User: Which surface does this nanobody cover on its target, the Protein NO VEIN C-terminal domain-containing protein from Betaproteobacteria bacterium TMED156?

Target: MARNETKLWRKFKEKTPNIIWTRIENSASFGTPDLLGYNKNNTFFTVEMKVIKRYFKFSPHQKSFHIRHPKNSFILAETLAPCSVKLYEGSQILSLVSCTVVPEPLACDFNNISLYLDSL

Starting nanobody: QVQLVESGGGLVQAGDSLRLSCAASGRTSRILLMAWFRQAPGKEREFVAAISLIDGSTYYADSVRGRFTISKDNAKNTVNLRMNSLKSEDTAIYYCAASRRLYPWGRLSESKLDYWGQGTQVTVSS

Modelled complex:
């Protein structure tokens, strides 16, 4: 978990040069996303990182967080499927854990994800 | 919540030029790209051209590259399609489309677009 997400984080940071990132390492607030971002439009947002082999898995606290914060909360997923990195809106979290239909991402590949987050 | 209105279609001769416009209204703040698709009689809707409203980058179908130009009006969420050197095979209903999502250009298909206009007819007589 930590090693694969560390590799994802390193690449993500490299590919998002216009965002000031803060890693959130607060154990007192369960379900808090991994990253706080701040872009050049002065917009704060959060990003939960997930490296997926088969199915999305989120803790109950992570689900609660994203349901309660439907705007400016995002999920960055790395998968084996084509367009291996995808950005989802946090409000899609219940759809992402479904086995039936995976929702469309907001953006895919790092360049488009960077453009998306810069435009917030 | 977003409405797209095409204009500028009509009947022209082969070799002529025509300019289509598409105006977006409603909740347009998160429209990130706009595109043109077309559908000839008896055929499936096909991609023509697209433009990013964020960075202005463009992408064209091979069949129109060098003849068609897509452009945007930054202040108005309006895009134009300048069609030069028109051919009879360009005859189609032209649809404006828009998305709140970003994909690599090679993965942009009609299923990726969130909003569609009603279309404007372009007829190119030989």
């Amino acid at each position: 978990m930590a090693r694969n997400e560390t590799k994802l984080w390193r690449k993500f940071k490299e590919k998002t040069p216009n965002i000031i990132w803060t890693r959130i390492e607060n154990s007192a607030s369960f379900g808090t996303p991994d990253l706080l971002g701040y872009n050049k439009n002065n917009t704060f947002f959060t990003v939960e990182m997930k490296v997926i082999k088969r199915y999305f898995k989120f803790s109950p606290h992570q689900k609660s967080f994203h349901i309660r914060h439907p705007k400016n909360s995002f999920i960055l997923a790395e998968t084996l499927a084509p367009c291996s990195v995808k950005l989802y809106e946090g409000s899609q979290i219940l759809s992402l854990v479904s086995c039936t239909v995976v929702p469309e991402p907001l953006a895919c590949d790092f360049n488009n994800i960077s453009l998306y987050l810069d435009s917030l | 919540q977003v409405q797209l209105v095409e204009s500028g279609g009509g009947l022209v001769q082969a070799g002529d030029s025509l300019r289509l416009s598409c105006a977006a209204s409603g909740r347009t703040s998160r429209i990130l790209l706009m595109a043109w698709f077309r559908q000839a009689p008896g055929k499936e809707r096909e991609f023509v051209a697209a433009i990013s409203l964020i960075d202005g980058s463009t992408y064209y179908a091979d069949s129109v590259r060098g003849r068609f130009t897509i452009s945007k009006d930054n202040a108005k969420n309006t895009v134009n399609l300048r069609m030069n050197s028109l051919k009879s095979e360009d005859t189609a209903i032209y649809y404006c489309a828009a998305s709140r999502r970003l994909y690599p250009w090679g993965r942009l298909s009609e299923s990726k677009l969130d909003y569609w206009g009603q279309g404007t007819q372009v007829t190119v007589s030989s």

Expert: It covers the C-terminal stretch: a loop with Glu104 and Pro105, a strand from Leu106 to Cys108, and a helix carrying Asn112, Leu115, Tyr116 and Ser119. Both chains are numbered sequentially, without an antibody scheme. Every structure and binding verdict here is computed, not measured.

User: What do the binder mutations Leu32Tyr in CDR1 and Leu102Asn in CDR3 do?

Expert: Computed binding goes down. The pose changes: Tyr32 lies against target Asp118 and Ser119 instead of Tyr116, and residue 102 trades backbone hydrogen bonds with target Leu106 and Cys108 for pairing with Ser119. Polar asparagine may suit leucine's largely hydrophobic site badly, but either mutation could be responsible.

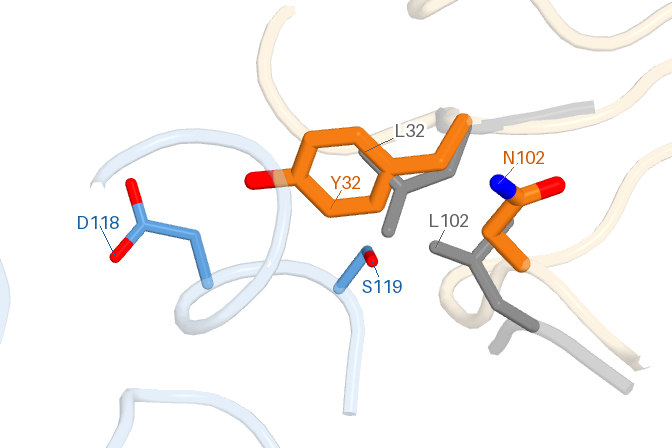
Leu102Asn and Leu32Tyr near target Asp118 and Ser119, with the old binder laid onto the new pose, old side chains gray, new ones orange and target residues blue. Dashes in these pictures mark polar contacts in a single prediction; a bond that most other predictions lack is treated as absent in the text.

User: How about Ser29Asp in CDR1 with Ser99Thr in CDR3?

Expert: The predicted effect is positive, and this candidate becomes the baseline. Neither position touches the target consistently before or after, so contacts don't explain the gain.

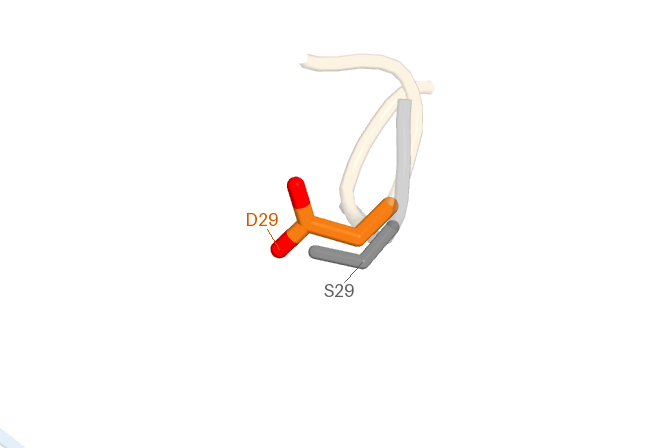
Ser29Asp, with no target residue close enough to draw.

User: And Arg30Ile in CDR1 with Tyr103Trp in CDR3?

Expert: This is a far poorer predicted binder, with no reliable placement on the target. In the baseline, Arg30 hydrogen-bonds to target Ser119, and Tyr103 to target Glu104 and Asn112. Isoleucine has no polar side-chain group and tryptophan lacks tyrosine's hydroxyl, so both may contribute.

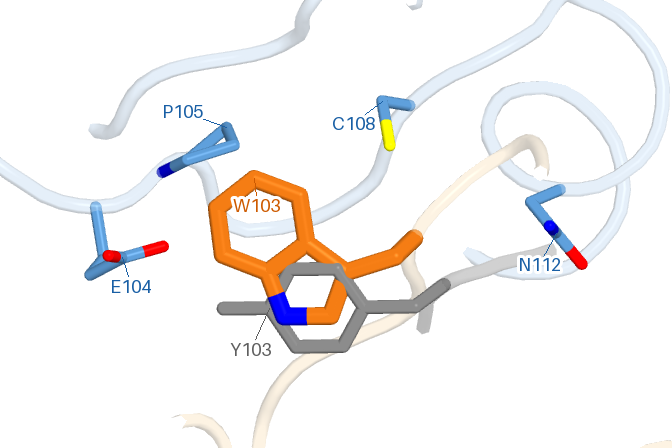
Tyr103Trp laid onto the earlier pose, near target Glu104, Pro105, Cys108 and Asn112.

User: What about Ile54Leu in CDR2 with Arg107Glu in CDR3?

Expert: Computed binding goes up, and both join the baseline. Leu54 rests against target Leu115 and Ser119 as isoleucine does, while Glu107 gives up arginine's contact with target Cys83. Better shape or altered charge might help, but the two can't be separated.

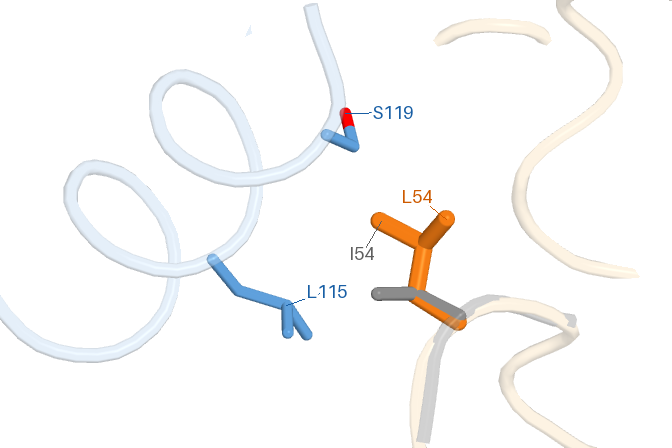
Ile54Leu beside target Leu115 and Ser119.

User: What does Leu32Val do?

Expert: It makes a poorer predicted binder. Leu32 leans on target Tyr116, whereas the shorter valine apparently cannot reach the ring.

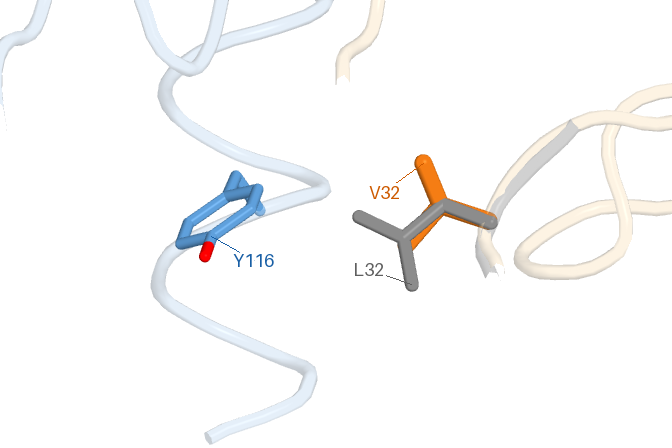
Leu32Val near target Tyr116.

User: And Ser52Asn, in CDR2?

Expert: The predicted effect is positive, so Asn52 enters the baseline. Serine grazes target Leu115, and the longer asparagine also brushes Asn112, a plausible polar partner. These contacts are faint, and binder Leu102 loses its contact with Leu115, so the reason is uncertain.

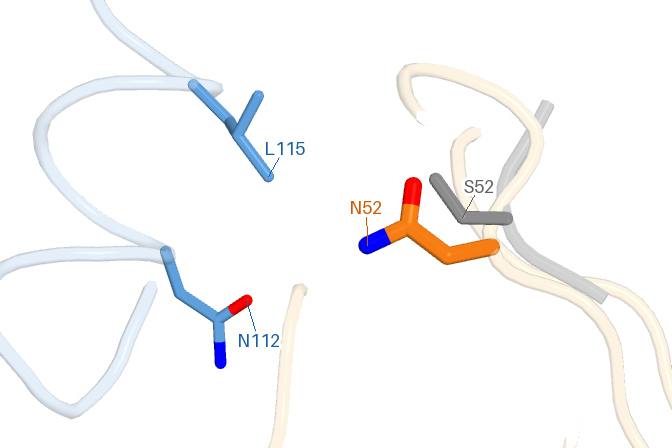
Ser52Asn beside target Asn112 and Leu115.

User: How does Pro104Ala in CDR3 fare?

Expert: Computed binding is about unchanged, and the baseline stays. Proline sits against target Cys108, while alanine only skims Cys108, Asp109 and Asn112. Binder Asn52 and the Leu102 backbone gain hydrogen bonds to target Asn112, perhaps offsetting Leu102's lost contact with Tyr116.

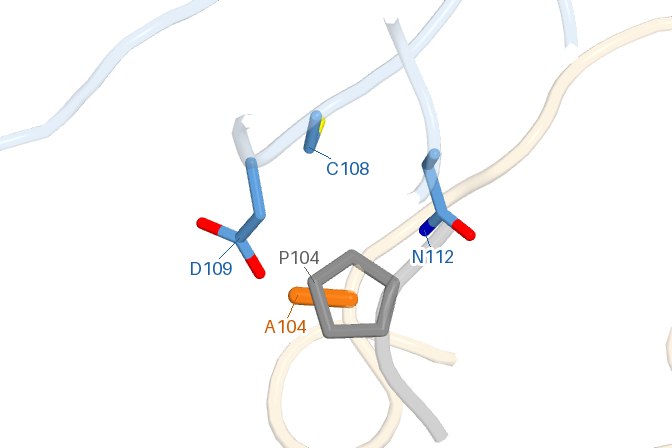
Pro104Ala near target Cys108, Asp109 and Asn112.

User: What about Arg30Tyr with Tyr103His?

Expert: Computed binding goes down sharply. Tyr30 loses arginine's hydrogen bonds to target Ser119, and the shorter His103 only brushes target Glu104 where tyrosine hydrogen-bonds to it. Losing polar links at both ends of the site probably explains the drop.

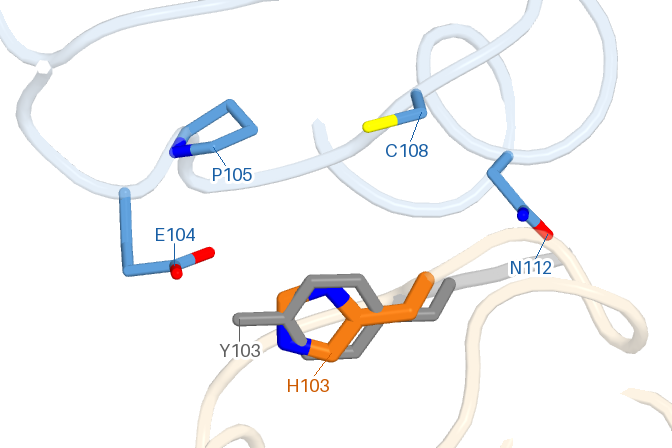
Tyr103His near target Glu104, Pro105, Cys108 and Asn112.

User: And Asn52Ser with Leu102Asp?

Expert: The predicted effect is strongly negative, and no dependable binding arrangement emerges. Restoring Ser52 undoes an earlier gain. Aspartate also puts a charge where Leu102 nestles against target Ala107, Asn112 and Tyr116, which is probably costly to bury.

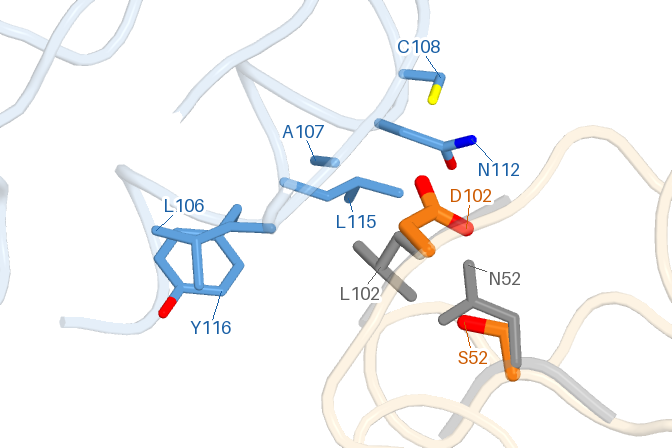
Leu102Asp and Asn52Ser laid onto the earlier pose, by target Leu106 to Cys108, Asn112, Leu115 and Tyr116.

User: What happens with Arg30His and Pro104Arg?

Expert: The candidate is a poorer predicted binder. Arg104 exchanges proline's contact with target Cys108 for a salt bridge to Asp109, but His30 loses the hydrogen bonds to target Ser119, and binder Leu102 leaves Tyr116.

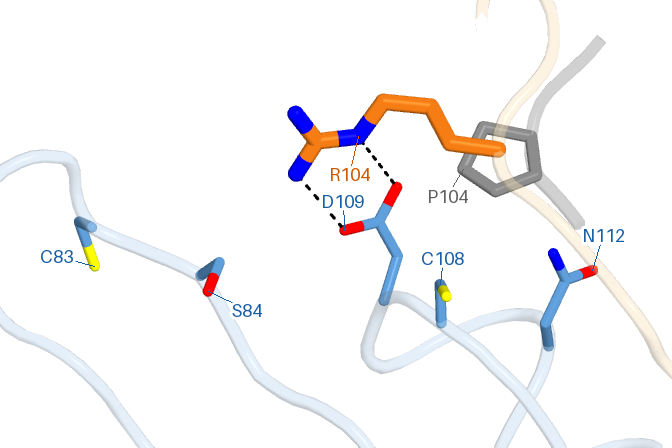
Pro104Arg near target Cys83, Ser84, Cys108, Asp109 and Asn112.

User: And Arg30His alone?

Expert: Computed binding again goes down. Histidine makes no lasting target contact, suggesting that arginine's length and hydrogen-bond donors are needed to reach Ser119. This mutation could account for the previous loss without Pro104Arg.

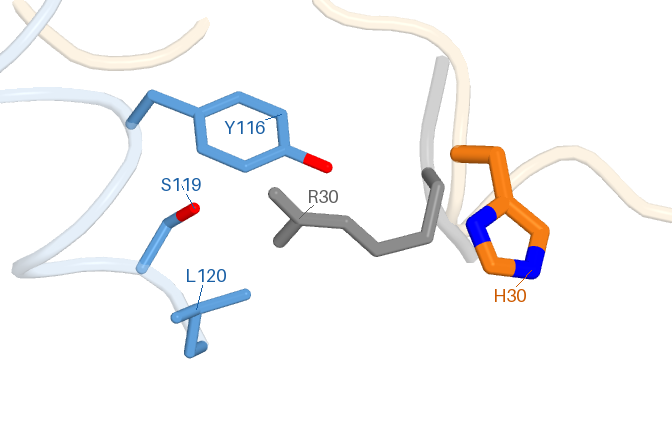
Arg30His near target Tyr116, Ser119 and Leu120.

User: What does Arg101Ile in CDR3 do?

Expert: It gives a much poorer predicted binder. Arg101 hydrogen-bonds to the backbone of target Glu104 and Pro105 and lies along Leu106; isoleucine keeps only nonpolar contact with Glu104 and Pro105. Binder Asp114 comes close to the like-charged Glu104, and Arg30 releases Ser119, so the disruption seems to spread.

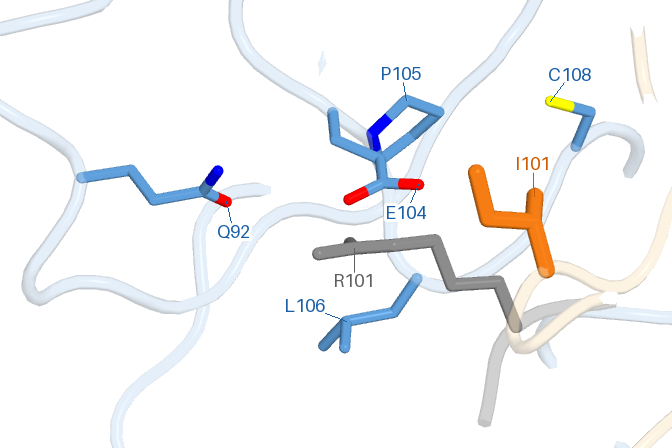
Arg101Ile near target Gln92, Glu104, Pro105, Leu106 and Cys108.

User: How about Leu54Ile with Leu102Met?

Expert: The predicted effect is large and negative. Ile54 keeps target Ser119 but loses Leu115, and binder Arg101 slips off target Pro105. Met102 retains leucine's backbone pairing and contacts, even adding Leu115. Side-chain shape may matter, though these small shifts hardly explain so large a fall.

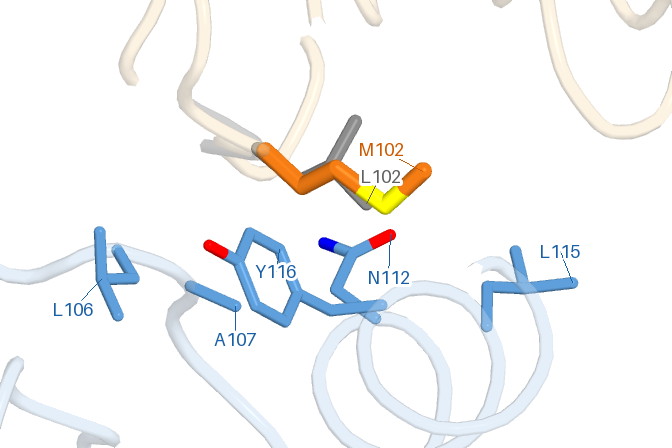
Leu102Met among target Leu106, Ala107, Asn112, Leu115 and Tyr116.

User: And Arg101Val?

Expert: Computed binding goes down. Like isoleucine, valine touches target Glu104 and Pro105 without arginine's hydrogen bonds, and binder Asp114 approaches Glu104. Binder Tyr103 loses its bond to Glu104, while Arg30 leaves Ser119 for a salt bridge with target Glu89. Hydrophobic contact alone appears insufficient at position 101.

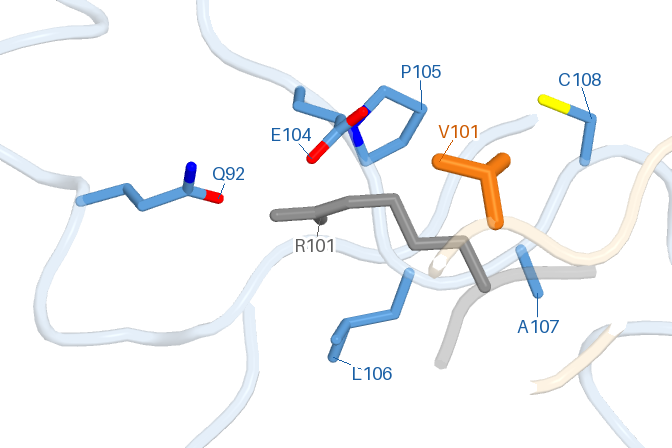
Arg101Val near target Gln92 and Glu104 to Cys108.

User: What about Leu32Phe with Leu54Phe?

Expert: This is a far poorer predicted binder. Phe32 keeps target Tyr116 and adds Ser119, but Phe54 loses Leu115, as does binder Asp55, and Arg30's hydrogen bonds to Ser119 disappear. The added bulk may crowd the target helix.

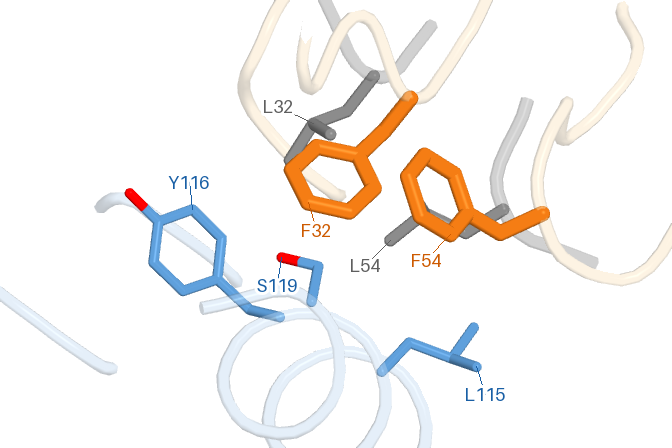
Leu54Phe and Leu32Phe by target Leu115, Tyr116 and Ser119.

User: And Asp55Ser in CDR2 with Arg100Phe in CDR3?

Expert: The predicted effect is negative. Residue 55 still meets target Leu115, and residue 100 still grazes target Leu106 and Tyr116. Binder Arg30 loses its bonds to Ser119, hinting at an indirect effect that can't be assigned to either mutation.

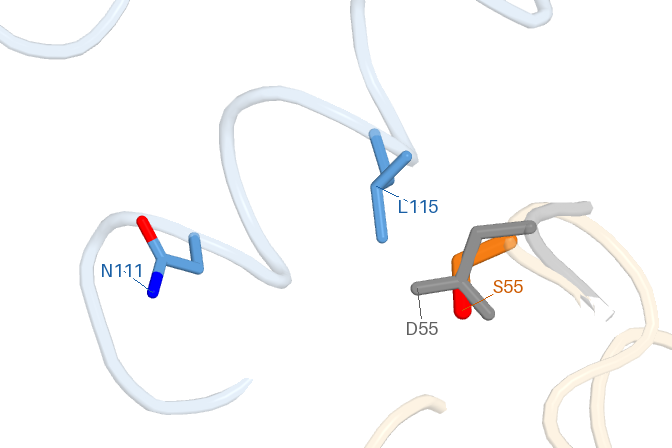
Asp55Ser near target Asn111 and Leu115.

User: What does Leu32Phe do alone?

Expert: Computed binding holds roughly level, so the baseline keeps leucine. Phenylalanine preserves the contact with target Tyr116 and adds Ser119. That points to Leu54Phe, alone or in combination, as the trouble in the earlier pair.

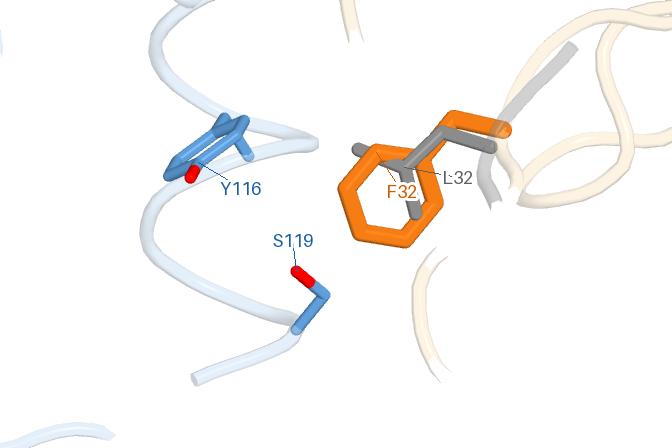
Leu32Phe beside target Tyr116 and Ser119.

User: Which design is best overall?

Expert: The baseline carrying Ser29Asp, Ser52Asn, Ile54Leu, Ser99Thr and Arg107Glu is a far better predicted binder than the start, with a confidently modelled interface.

Final nanobody: QVQLVESGGGLVQAGDSLRLSCAASGRTDRILLMAWFRQAPGKEREFVAAINLLDGSTYYADSVRGRFTISKDNAKNTVNLRMNSLKSEDTAIYYCAATRRLYPWGELSESKLDYWGQGTQVTVSS

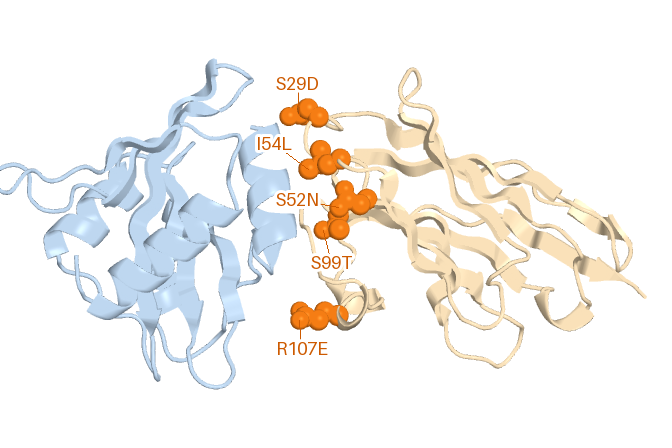
The final complex, with the target pale blue, the binder pale orange and side chains that differ from the start as orange spheres.

User: What does this target want from a binder?

Expert: The predictions favor long polar side chains at both ends of the site: binder Arg30 bonding to target Ser119, and Arg101 to the backbone of target Glu104 and Pro105. Binder Tyr103 and Lys112 also engage Glu104, though Tyr103 changes only alongside other mutations and Lys112 is untested.

Between those ends, they favor hydrophobic side chains of suitable size. Binder Leu102 sits against target Ala107 and Tyr116 while its backbone pairs with the strand, and every candidate replacing it fares worse, always with a second mutation. Position 32 needs leucine or phenylalanine to reach target Tyr116, and leucine appears to suit position 54, against Leu115. Asparagine is preferred to serine at 52, and 104 tolerates alanine.

The predictions argue against replacing Arg30 or Arg101 and against shortening residue 32. Less certainly, they discourage an aromatic ring at 54 and a polar or charged side chain at 102.